The target is the UPF0738 protein A9C19_14815, from Bacillaceae.

Target sequence: MNKRIELTKKTMTERTLVVEATTSLEGQRLRAKGQMLVDSDALAFIYILDNGEEFVYASLPDTLWPDLKIAREQQYSIYLDINEEMIELVDLIDELNYLLENIKDNANYGEEMEGRVVEVFSLA

Starting minibinder sequence: MSKKLLEDILEFLRKNAEDVIEDPEEWKKHMALRFGISDEKEAEEVFNELLKQVKKEVEEENQ

In silico complex, binder last:
Amino acid sequence: MNKRIELTKKTMTERTLVVEATTSLEGQRLRAKGQMLVDSDALAFIYILDNGEEFVYASLPDTLWPDLKIAREQQYSIYLDINEEMIELVDLIDELNYLLENIKDNANYGEEMEGRVVEVFSLA
Amino acid sequence: MSKKLLEDILEFLRKNAEDVIEDPEEWKKHMALRFGISDEKEAEEVFNELLKQVKKEVEEENQ
């Protein structure tokens, strides 16, 4: 069973978005993989983390997307605050840029996902 | 499936070639989620075909 954690906004400063997890993974050392997936049913992007044994899927639900929009437009650094560590979510904005382009006008992801993405990220 | 979508999928698998070859079932799931492929048979067929291409490219690079 793949581990999944849900992310929420913790802080946003002038150049940095910090997200935190609603679930503790104490004792696990996480590494950012710099790759994202799409969970259309949950209206979420998934950022892939690795604990040395398996993938940990960090869910970025649509409630967080307004903050991601700001971070994308302003080129913020994005960090996950978990297990008393700050982990940079490397390449998140580049991966998000690709996914936004791929989802726009693309029936593969379903109408609800496409519609939500277009609406929140203000895509034409 | 469009030519552009197949090219994008192939590039995704290429970037992760070593991991994909080591754990193909997990990466088939990653492919399906990333590109919105909900039909399991379609995902399996596309993945297996493109995996053959990735394996050939890795072998050629090691020569």

All structures here are computed rather than measured, as is every verdict on whether a substitution strengthens binding, weakens it or leaves it alone.

## Variant 1: His30Trp/Gly36Tyr

The His30Trp/Gly36Tyr binder is predicted to bind far worse than the starting design, which remains the incumbent. His30, in the binder's third helix, lies against the target's strand residues Leu37, Ile48, Phe55 and Tyr57 and hydrogen-bonds to the last. Gly36, in the following loop, grazes target Asn108 and Tyr109. The variant cannot be placed reliably on the target. Added bulk at either site may be responsible.

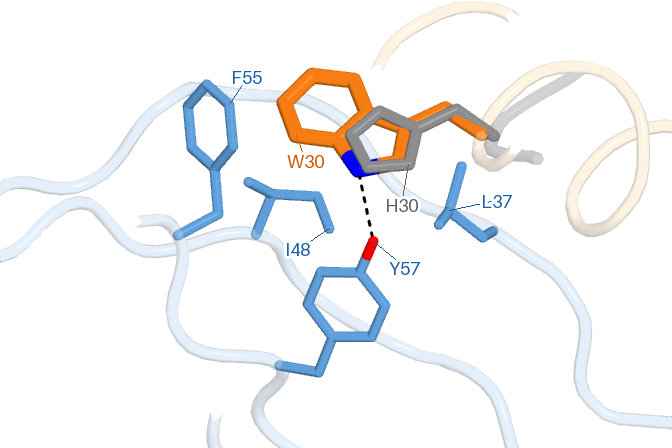
His30Trp beside target Leu37, Ile48, Phe55 and Tyr57, with the old side chain gray, the new one orange and the target residues blue. Here and below, any dashes link polar atoms that lie close in one sampled model; some don't hold up in repeat predictions, and the text doesn't count them.

## Variant 2: Glu22Asp/Asn48Asp

Glu22Asp/Asn48Asp is computed to be strongly unfavorable. Neither Glu22, in the binder's second helix, nor Asn48, in its fourth, keeps contact with the target, yet the variant has no dependable binding mode. Aspartate is a poor helix former and might unsettle the fold, but the contacts offer no explanation.

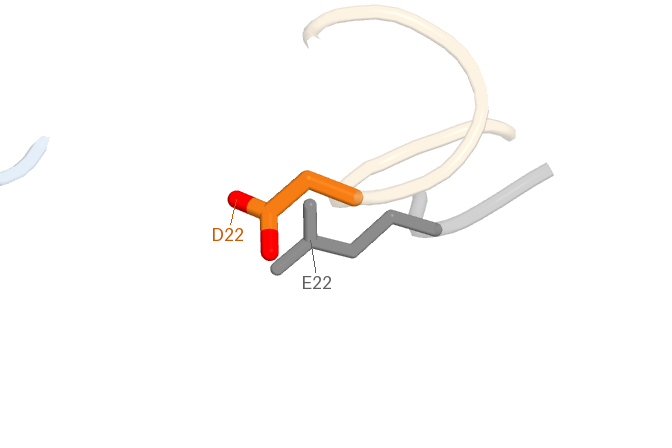
Glu22Asp, with no target residue near enough to show.

## Variant 3: His30Asn/Arg34Ser

With His30Asn/Arg34Ser, the design is much less likely to bind, by the model. From the binder's third helix, Arg34 ordinarily rests against target Leu37, Tyr98 and Leu99 and forms a salt bridge with Glu95. It also hydrogen-bonds to the backbone of target Met36 and, through its own backbone, to Tyr109. No convincing complex emerges for the variant. Serine presumably lacks arginine's reach and asparagine the packing surface of a ring, though the two effects cannot be separated.

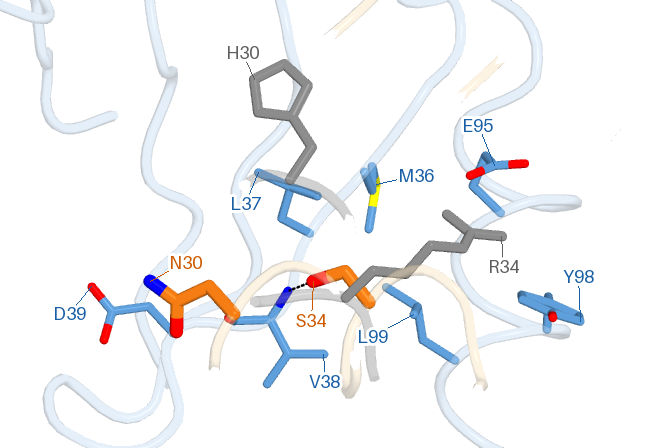
Arg34Ser and His30Asn, with target residues including Met36, Leu37, Glu95, Tyr98 and Leu99.

## Variant 4: Glu26Asp/Leu33Tyr

Glu26Asp/Leu33Tyr, in the binder's third helix, is predicted to diminish binding. The shorter Asp26 still touches target Phe55 but loses glutamate's hydrogen bonds to Asn2 and Tyr57. Binder Tyr33 keeps leucine's contact with target Leu37 and adds a main-chain hydrogen bond with Val38, while binder Trp27 gains contact with target Gln35. The contacts do not reveal why this exchange comes out behind.

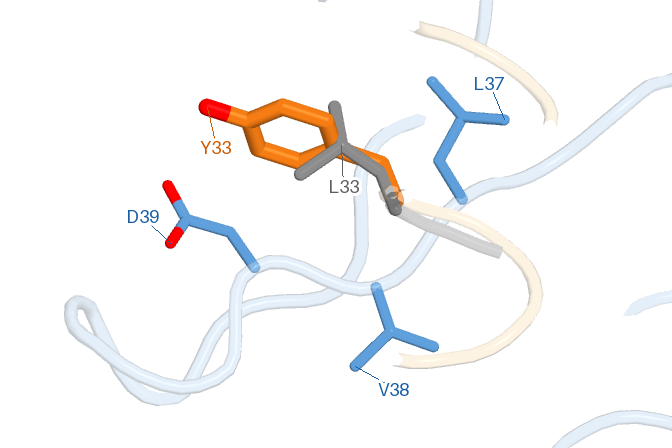
Leu33Tyr next to target Leu37, Val38 and Asp39.

## Variant 5: Leu33Met/Arg34Ile

The model makes Leu33Met/Arg34Ile far less likely to bind. Both original binder residues touch target Leu37, whereas the variant finds no well-defined position. Methionine is a fairly conservative replacement for leucine, but the short, branched isoleucine can supply neither arginine's salt bridge nor its side-chain hydrogen bond. As with serine, losing Arg34 is a plausible cause, although it is not isolated.

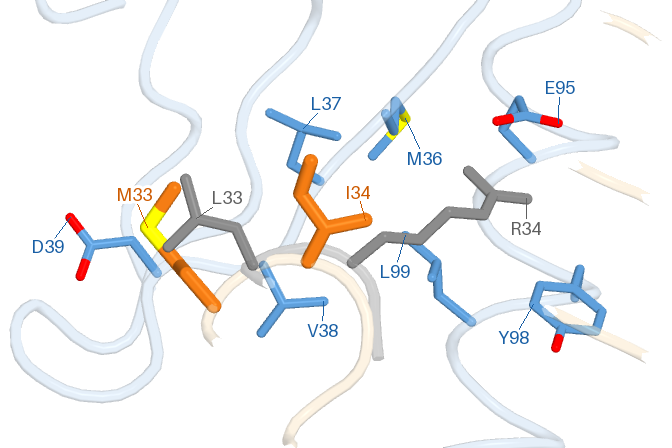
Arg34Ile and Leu33Met, superimposed on the incumbent's pose, near target Met36, Leu37, Glu95, Tyr98 and Leu99.

## Variant 6: Glu22Lys/Gly36Ala

Glu22Lys/Gly36Ala is computed to be favorable and becomes the incumbent. Where glycine only brushes the target's helical residues Asn108 and Tyr109, binder Ala36 settles against both, suggesting that a methyl group fills a small gap. Binder position 22 stays off the interface, though its reversed charge could also contribute.

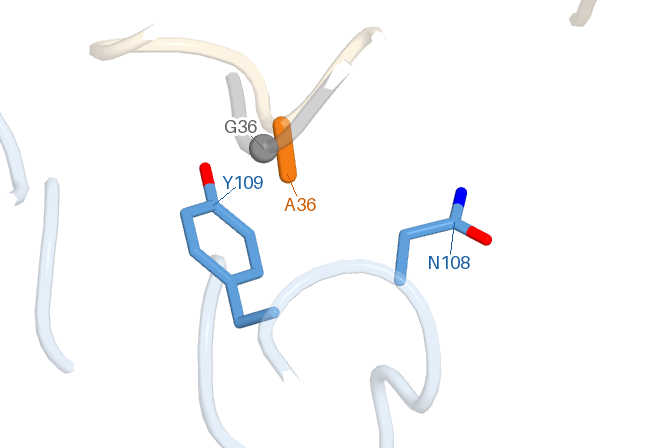
Gly36Ala with target Asn108 and Tyr109.

## Variant 7: Leu5Ala/His30Phe

Leu5Ala/His30Phe is predicted to bind much worse than the new incumbent. Binder Phe30 covers the same target residues as histidine but cannot hydrogen-bond to target Tyr57, and binder Arg34 loses contact with target Leu37. This site may prefer a ring with a polar atom. Position 5, in the binder's first helix, has no lasting target contact in either form, but trimming it could weaken the fold.

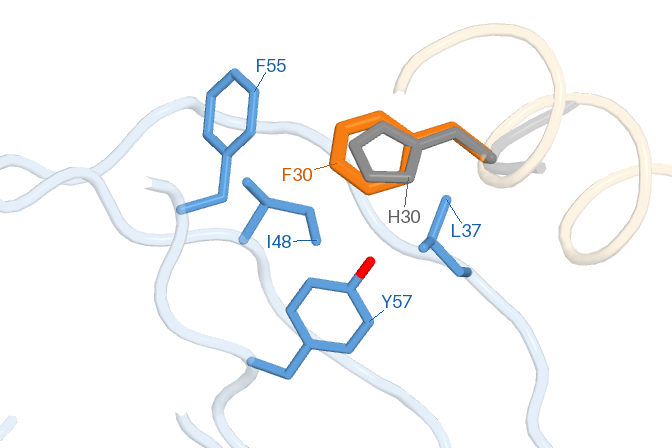
His30Phe among target Leu37, Ile48, Phe55 and Tyr57.

## Variant 8: Asp8Thr/Asn16Phe

Asp8Thr/Asn16Phe is predicted to diminish binding sharply. Asp8, in the binder's first helix, touches and hydrogen-bonds to target Tyr98, and threonine does neither. At binder loop position 16, a hydrogen bond to target Gln35 gives way to phenylalanine contacts with Ile48 and Phe55. The binder shifts, and its Asp19 trades a salt bridge with target Lys33 for a hydrogen bond to Tyr57. The new hydrophobic contacts apparently fail to repay the lost polar ones.

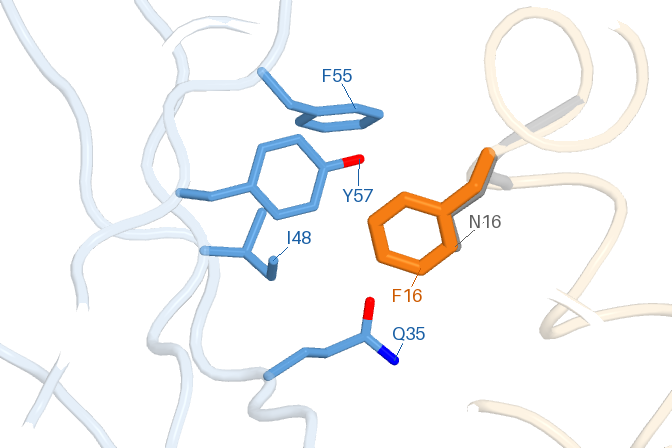
Asn16Phe, with the old binder superimposed on the new pose, beside target Gln35, Ile48, Phe55 and Tyr57.

## Variant 9: Phe12Leu/Asn16Asp

The pair Phe12Leu/Asn16Asp is computed to be highly unfavorable. Phe12, in the binder's first helix, skims target Gln35 and Leu37, and leucine loses even that. Binder Asp16 remains near target Gln35 without asparagine's hydrogen bond. Replacing an amide with a carboxylate removes a donor and adds a charge, which may suit this target loop poorly.

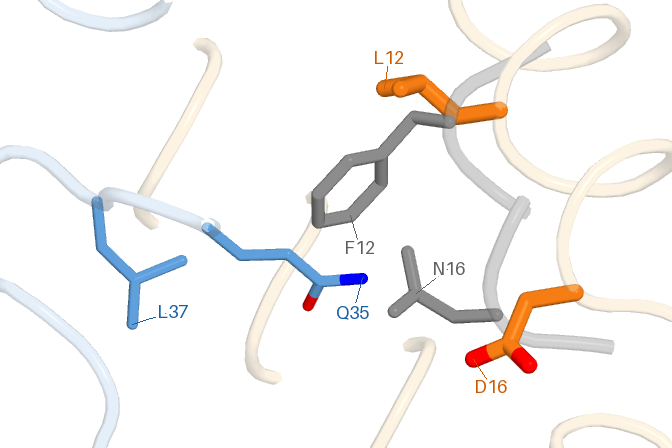
Asn16Asp and Phe12Leu with target Gln35 and Leu37.

## Variant 10: Phe12Leu/His30Leu

Phe12Leu/His30Leu leaves the design far less likely to bind, by the model. Binder Leu30 preserves the hydrophobic contacts with the target's strands but not the hydrogen bond to Tyr57, and binder Leu12 only grazes target Gln35. Binder Asn16 also loses its bond to target Gln35, and binder Arg34 its contact with target Leu37. The parallel with Phe30 suggests that nonpolar coverage alone is insufficient here.

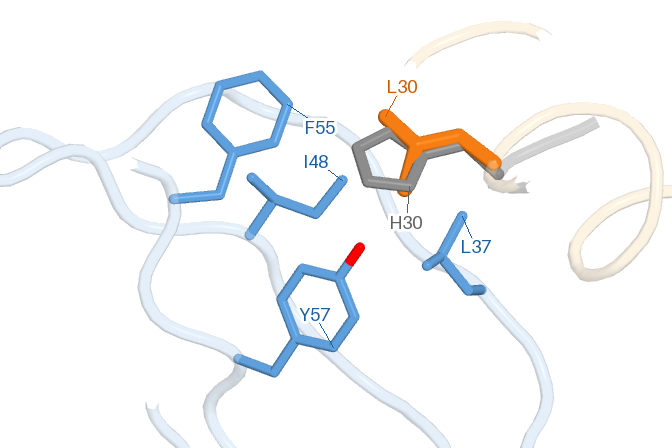
His30Leu facing target Leu37, Ile48, Phe55 and Tyr57.

## Variant 11: Phe12Ser/Glu26Phe

A binder carrying Phe12Ser/Glu26Phe is predicted to bind far worse. No trustworthy arrangement is found, so only the old contacts can be read. Phenylalanine cannot reproduce the hydrogen bonds from binder Glu26 to target Asn2 and Tyr57, and serine removes a large hydrophobic group near target Gln35 and Leu37. Which substitution matters more is unresolved.

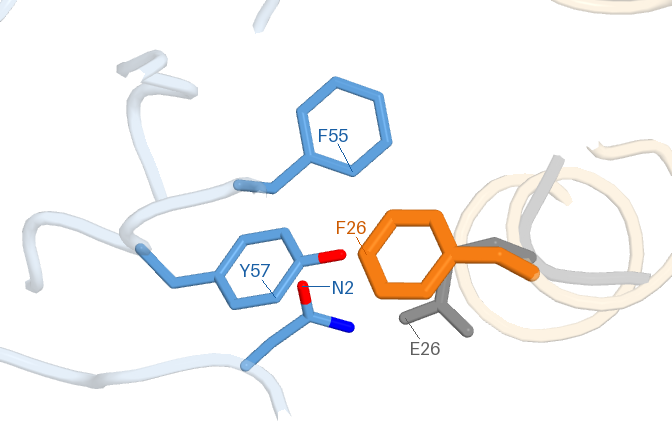
Glu26Phe, superimposed on the incumbent's pose, with target Asn2, Phe55 and Tyr57.

## Variant 12: Leu6Arg/Asp23His

Leu6Arg/Asp23His is predicted to boost binding, and both substitutions are carried forward. In a binder loop, Asp23 scarcely reaches target Phe55, whereas His23 rests against it, as binder Asp19 now does too. An imidazole is plausibly a better neighbor for a phenyl ring than a carboxylate is. Position 6, in the binder's first helix, stays clear of the target. Binder Glu26 loses its hydrogen bonds to target Asn2 and Tyr57, so these appear dispensable.

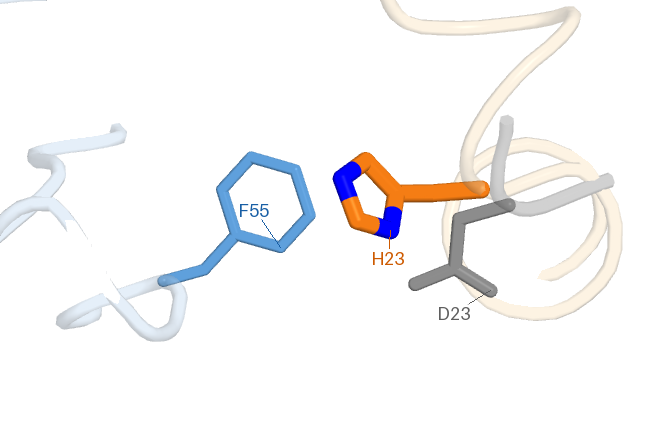
Asp23His beside target Phe55.

## Variant 13: Ala17Gly/Ser38Thr

Ala17Gly/Ser38Thr is predicted to bind better and takes over as the incumbent. Neither binder site, 17 in the second helix or 38 in a loop, holds the target before or after. Elsewhere, binder Phe12 gains a backbone hydrogen bond to target Gln35 and contact with Leu37. Binder Lys15 bonds to the backbone of target Gly34, while binder Asn16 gives up its packing against target Gln35. Glycine may let the preceding segment adjust, but any such effect is indirect and unproven.

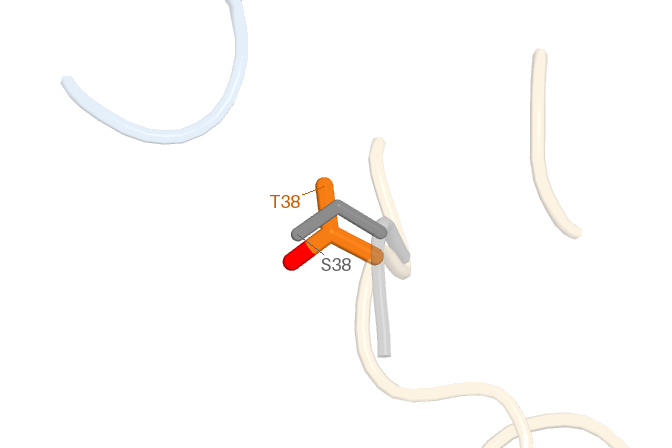
Ser38Thr, with no target residue within drawing range.

## Variant 14: Trp27Phe/His30Trp

Against this incumbent, Trp27Phe/His30Trp is computed to be unfavorable. Binder Trp30 retains histidine's contacts, including the hydrogen bond to target Tyr57, and extends to Lys33 and Gln35. One helical turn away, binder Trp27 spans target Gln35, Ile48 and Phe55, but phenylalanine reaches only Phe55. Binder Phe12 also loses its newly gained contacts. Moving the large ring along the helix seems to cost more than it returns.

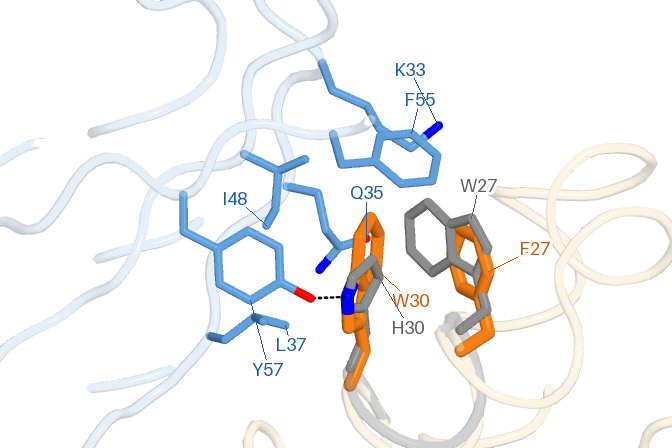
His30Trp and Trp27Phe with target Lys33, Gln35, Leu37, Ile48, Phe55 and Tyr57.

## Variant 15: Asn16Ile/Phe35Lys

Asn16Ile/Phe35Lys is predicted to diminish binding greatly. In the incumbent, binder Asn16 hydrogen-bonds to target Gln35 and the backbone of Lys33, and the nonpolar isoleucine loses both. In the binder's third helix, Lys35 offers target Tyr98 a hydrogen bond in place of phenylalanine's ring contact. Binder Asp8 and Phe12 lose contacts as well. Each substitution probably mismatches its site, one by removing polarity and the other by introducing it.

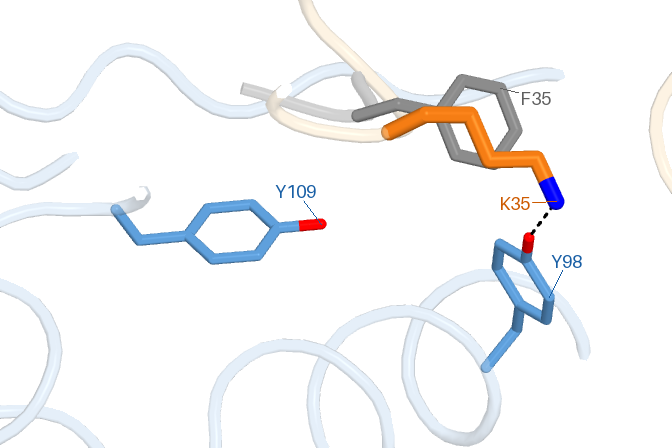
Phe35Lys near target Tyr98 and Tyr109.

## Variant 16: Phe12Leu/Asn16His

Phe12Leu/Asn16His is computed to be roughly neutral, and the incumbent stands. Binder Leu12 touches target Gln35 but loses the backbone hydrogen bond to it and the contact with Leu37. Binder His16 lies against target Lys33 and Gln35 and keeps a hydrogen bond to the latter. Binder Lys15 also bonds to target Gln35 and moves its salt bridge from Asp91 to Glu95. Histidine may be tolerated because it preserves the link to Gln35 that phenylalanine, aspartate and isoleucine lose.

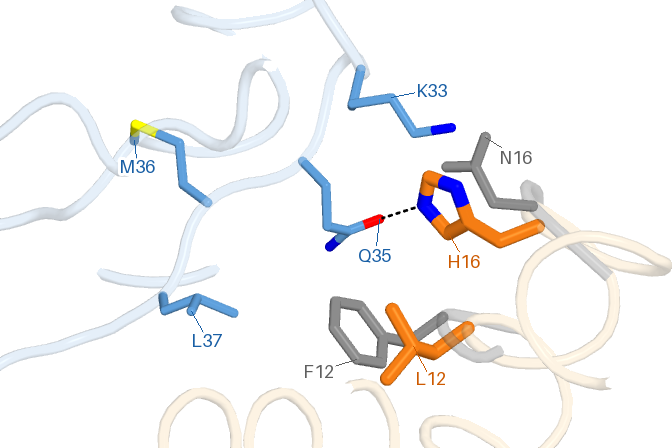
Asn16His and Phe12Leu alongside target Lys33, Gln35, Met36 and Leu37.

## Variant 17: Trp27Phe/Lys29Phe

By the model, Trp27Phe/Lys29Phe is less likely to bind. Binder Phe27 again keeps target Phe55 while losing Gln35 and Ile48, and binder Phe12 and Lys15 lose hydrogen bonds to the target loop. Lys29, in the binder's third helix, has no regular partner, and its replacement merely brushes target Tyr57. The repeated pattern suggests that the larger indole matters at position 27.

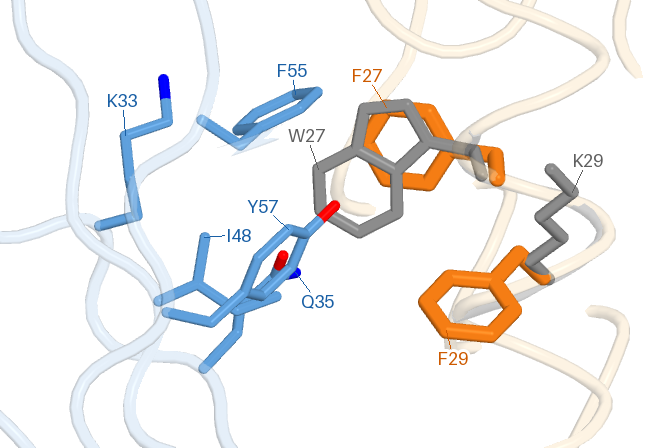
Trp27Phe and Lys29Phe with target Lys33, Gln35, Ile48, Phe55 and Tyr57.

## Variant 18: Phe12Leu/Ala36Gln

Phe12Leu/Ala36Gln is predicted to bind much worse. Binder Gln36 keeps alanine's contacts with target Asn108 and Tyr109 and adds hydrogen bonds to Ser40 and the backbone of Val38. However, binder Leu12 disengages, and binder Lys15 loses its hold on target Gly34, Gln35 and Asp91. Because Phe12Leu is tolerated alongside His16, the leucine alone may not be to blame. The longer glutamine perhaps secures one edge of the interface at the other's expense.

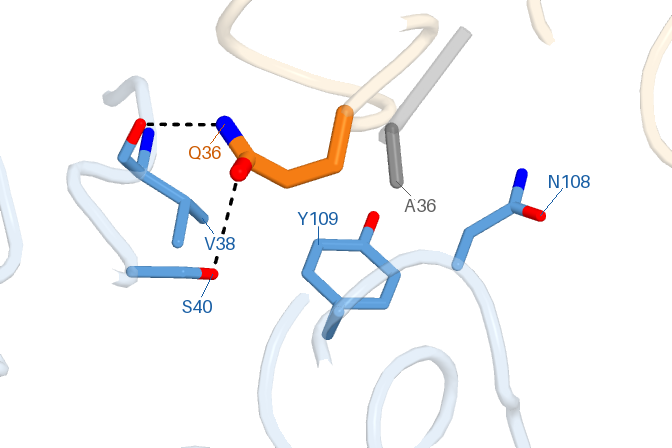
Ala36Gln among target Val38, Ser40, Asn108 and Tyr109.

## The resulting design

The best design is variant 13, which carries Leu6Arg/Ala17Gly/Glu22Lys/Asp23His/Gly36Ala/Ser38Thr. It is predicted to bind far better than the starting design, and its interface is modelled with confidence.

Final sequence: MSKKLREDILEFLRKNGEDVIKHPEEWKKHMALRFAITDEKEAEEVFNELLKQVKKEVEEENQ

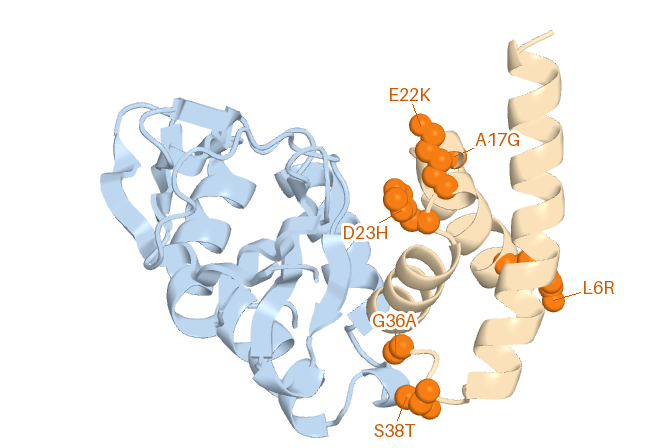
The final complex, with the target pale blue, the binder pale orange and side chains that differ from the start as orange spheres.

## What the target wants from a binder

The predictions favor a binder that covers the target's hydrophobic strand surface of Leu37, Ile48, Phe55 and Tyr57. On the binder, this takes a large aromatic at 27, a compact hydrogen-bonding ring such as histidine at 30 and a hydrophobic residue at 33, with His23 alongside. Toward the target's helices, they favor binder Arg34 paired with target Glu95, binder Phe35 and Asp8 against target Tyr98, and a small alanine at binder position 36 beside target Asn108 and Tyr109. The target loop from Lys33 to Gln35 calls for hydrogen bonds, supplied by binder Lys15, the backbone of Phe12 and a neutral polar side chain at 16.

The predictions disfavor variants that replace binder Arg34 or His30, shrink Trp27, put a charge at 35 or a long side chain at 36, or make position 16 acidic or nonpolar. Because every substitution is tested with a partner, these preferences are inferences. A new contact is best weighed against what is lost elsewhere, since several variants gain contacts locally and are still predicted to bind worse.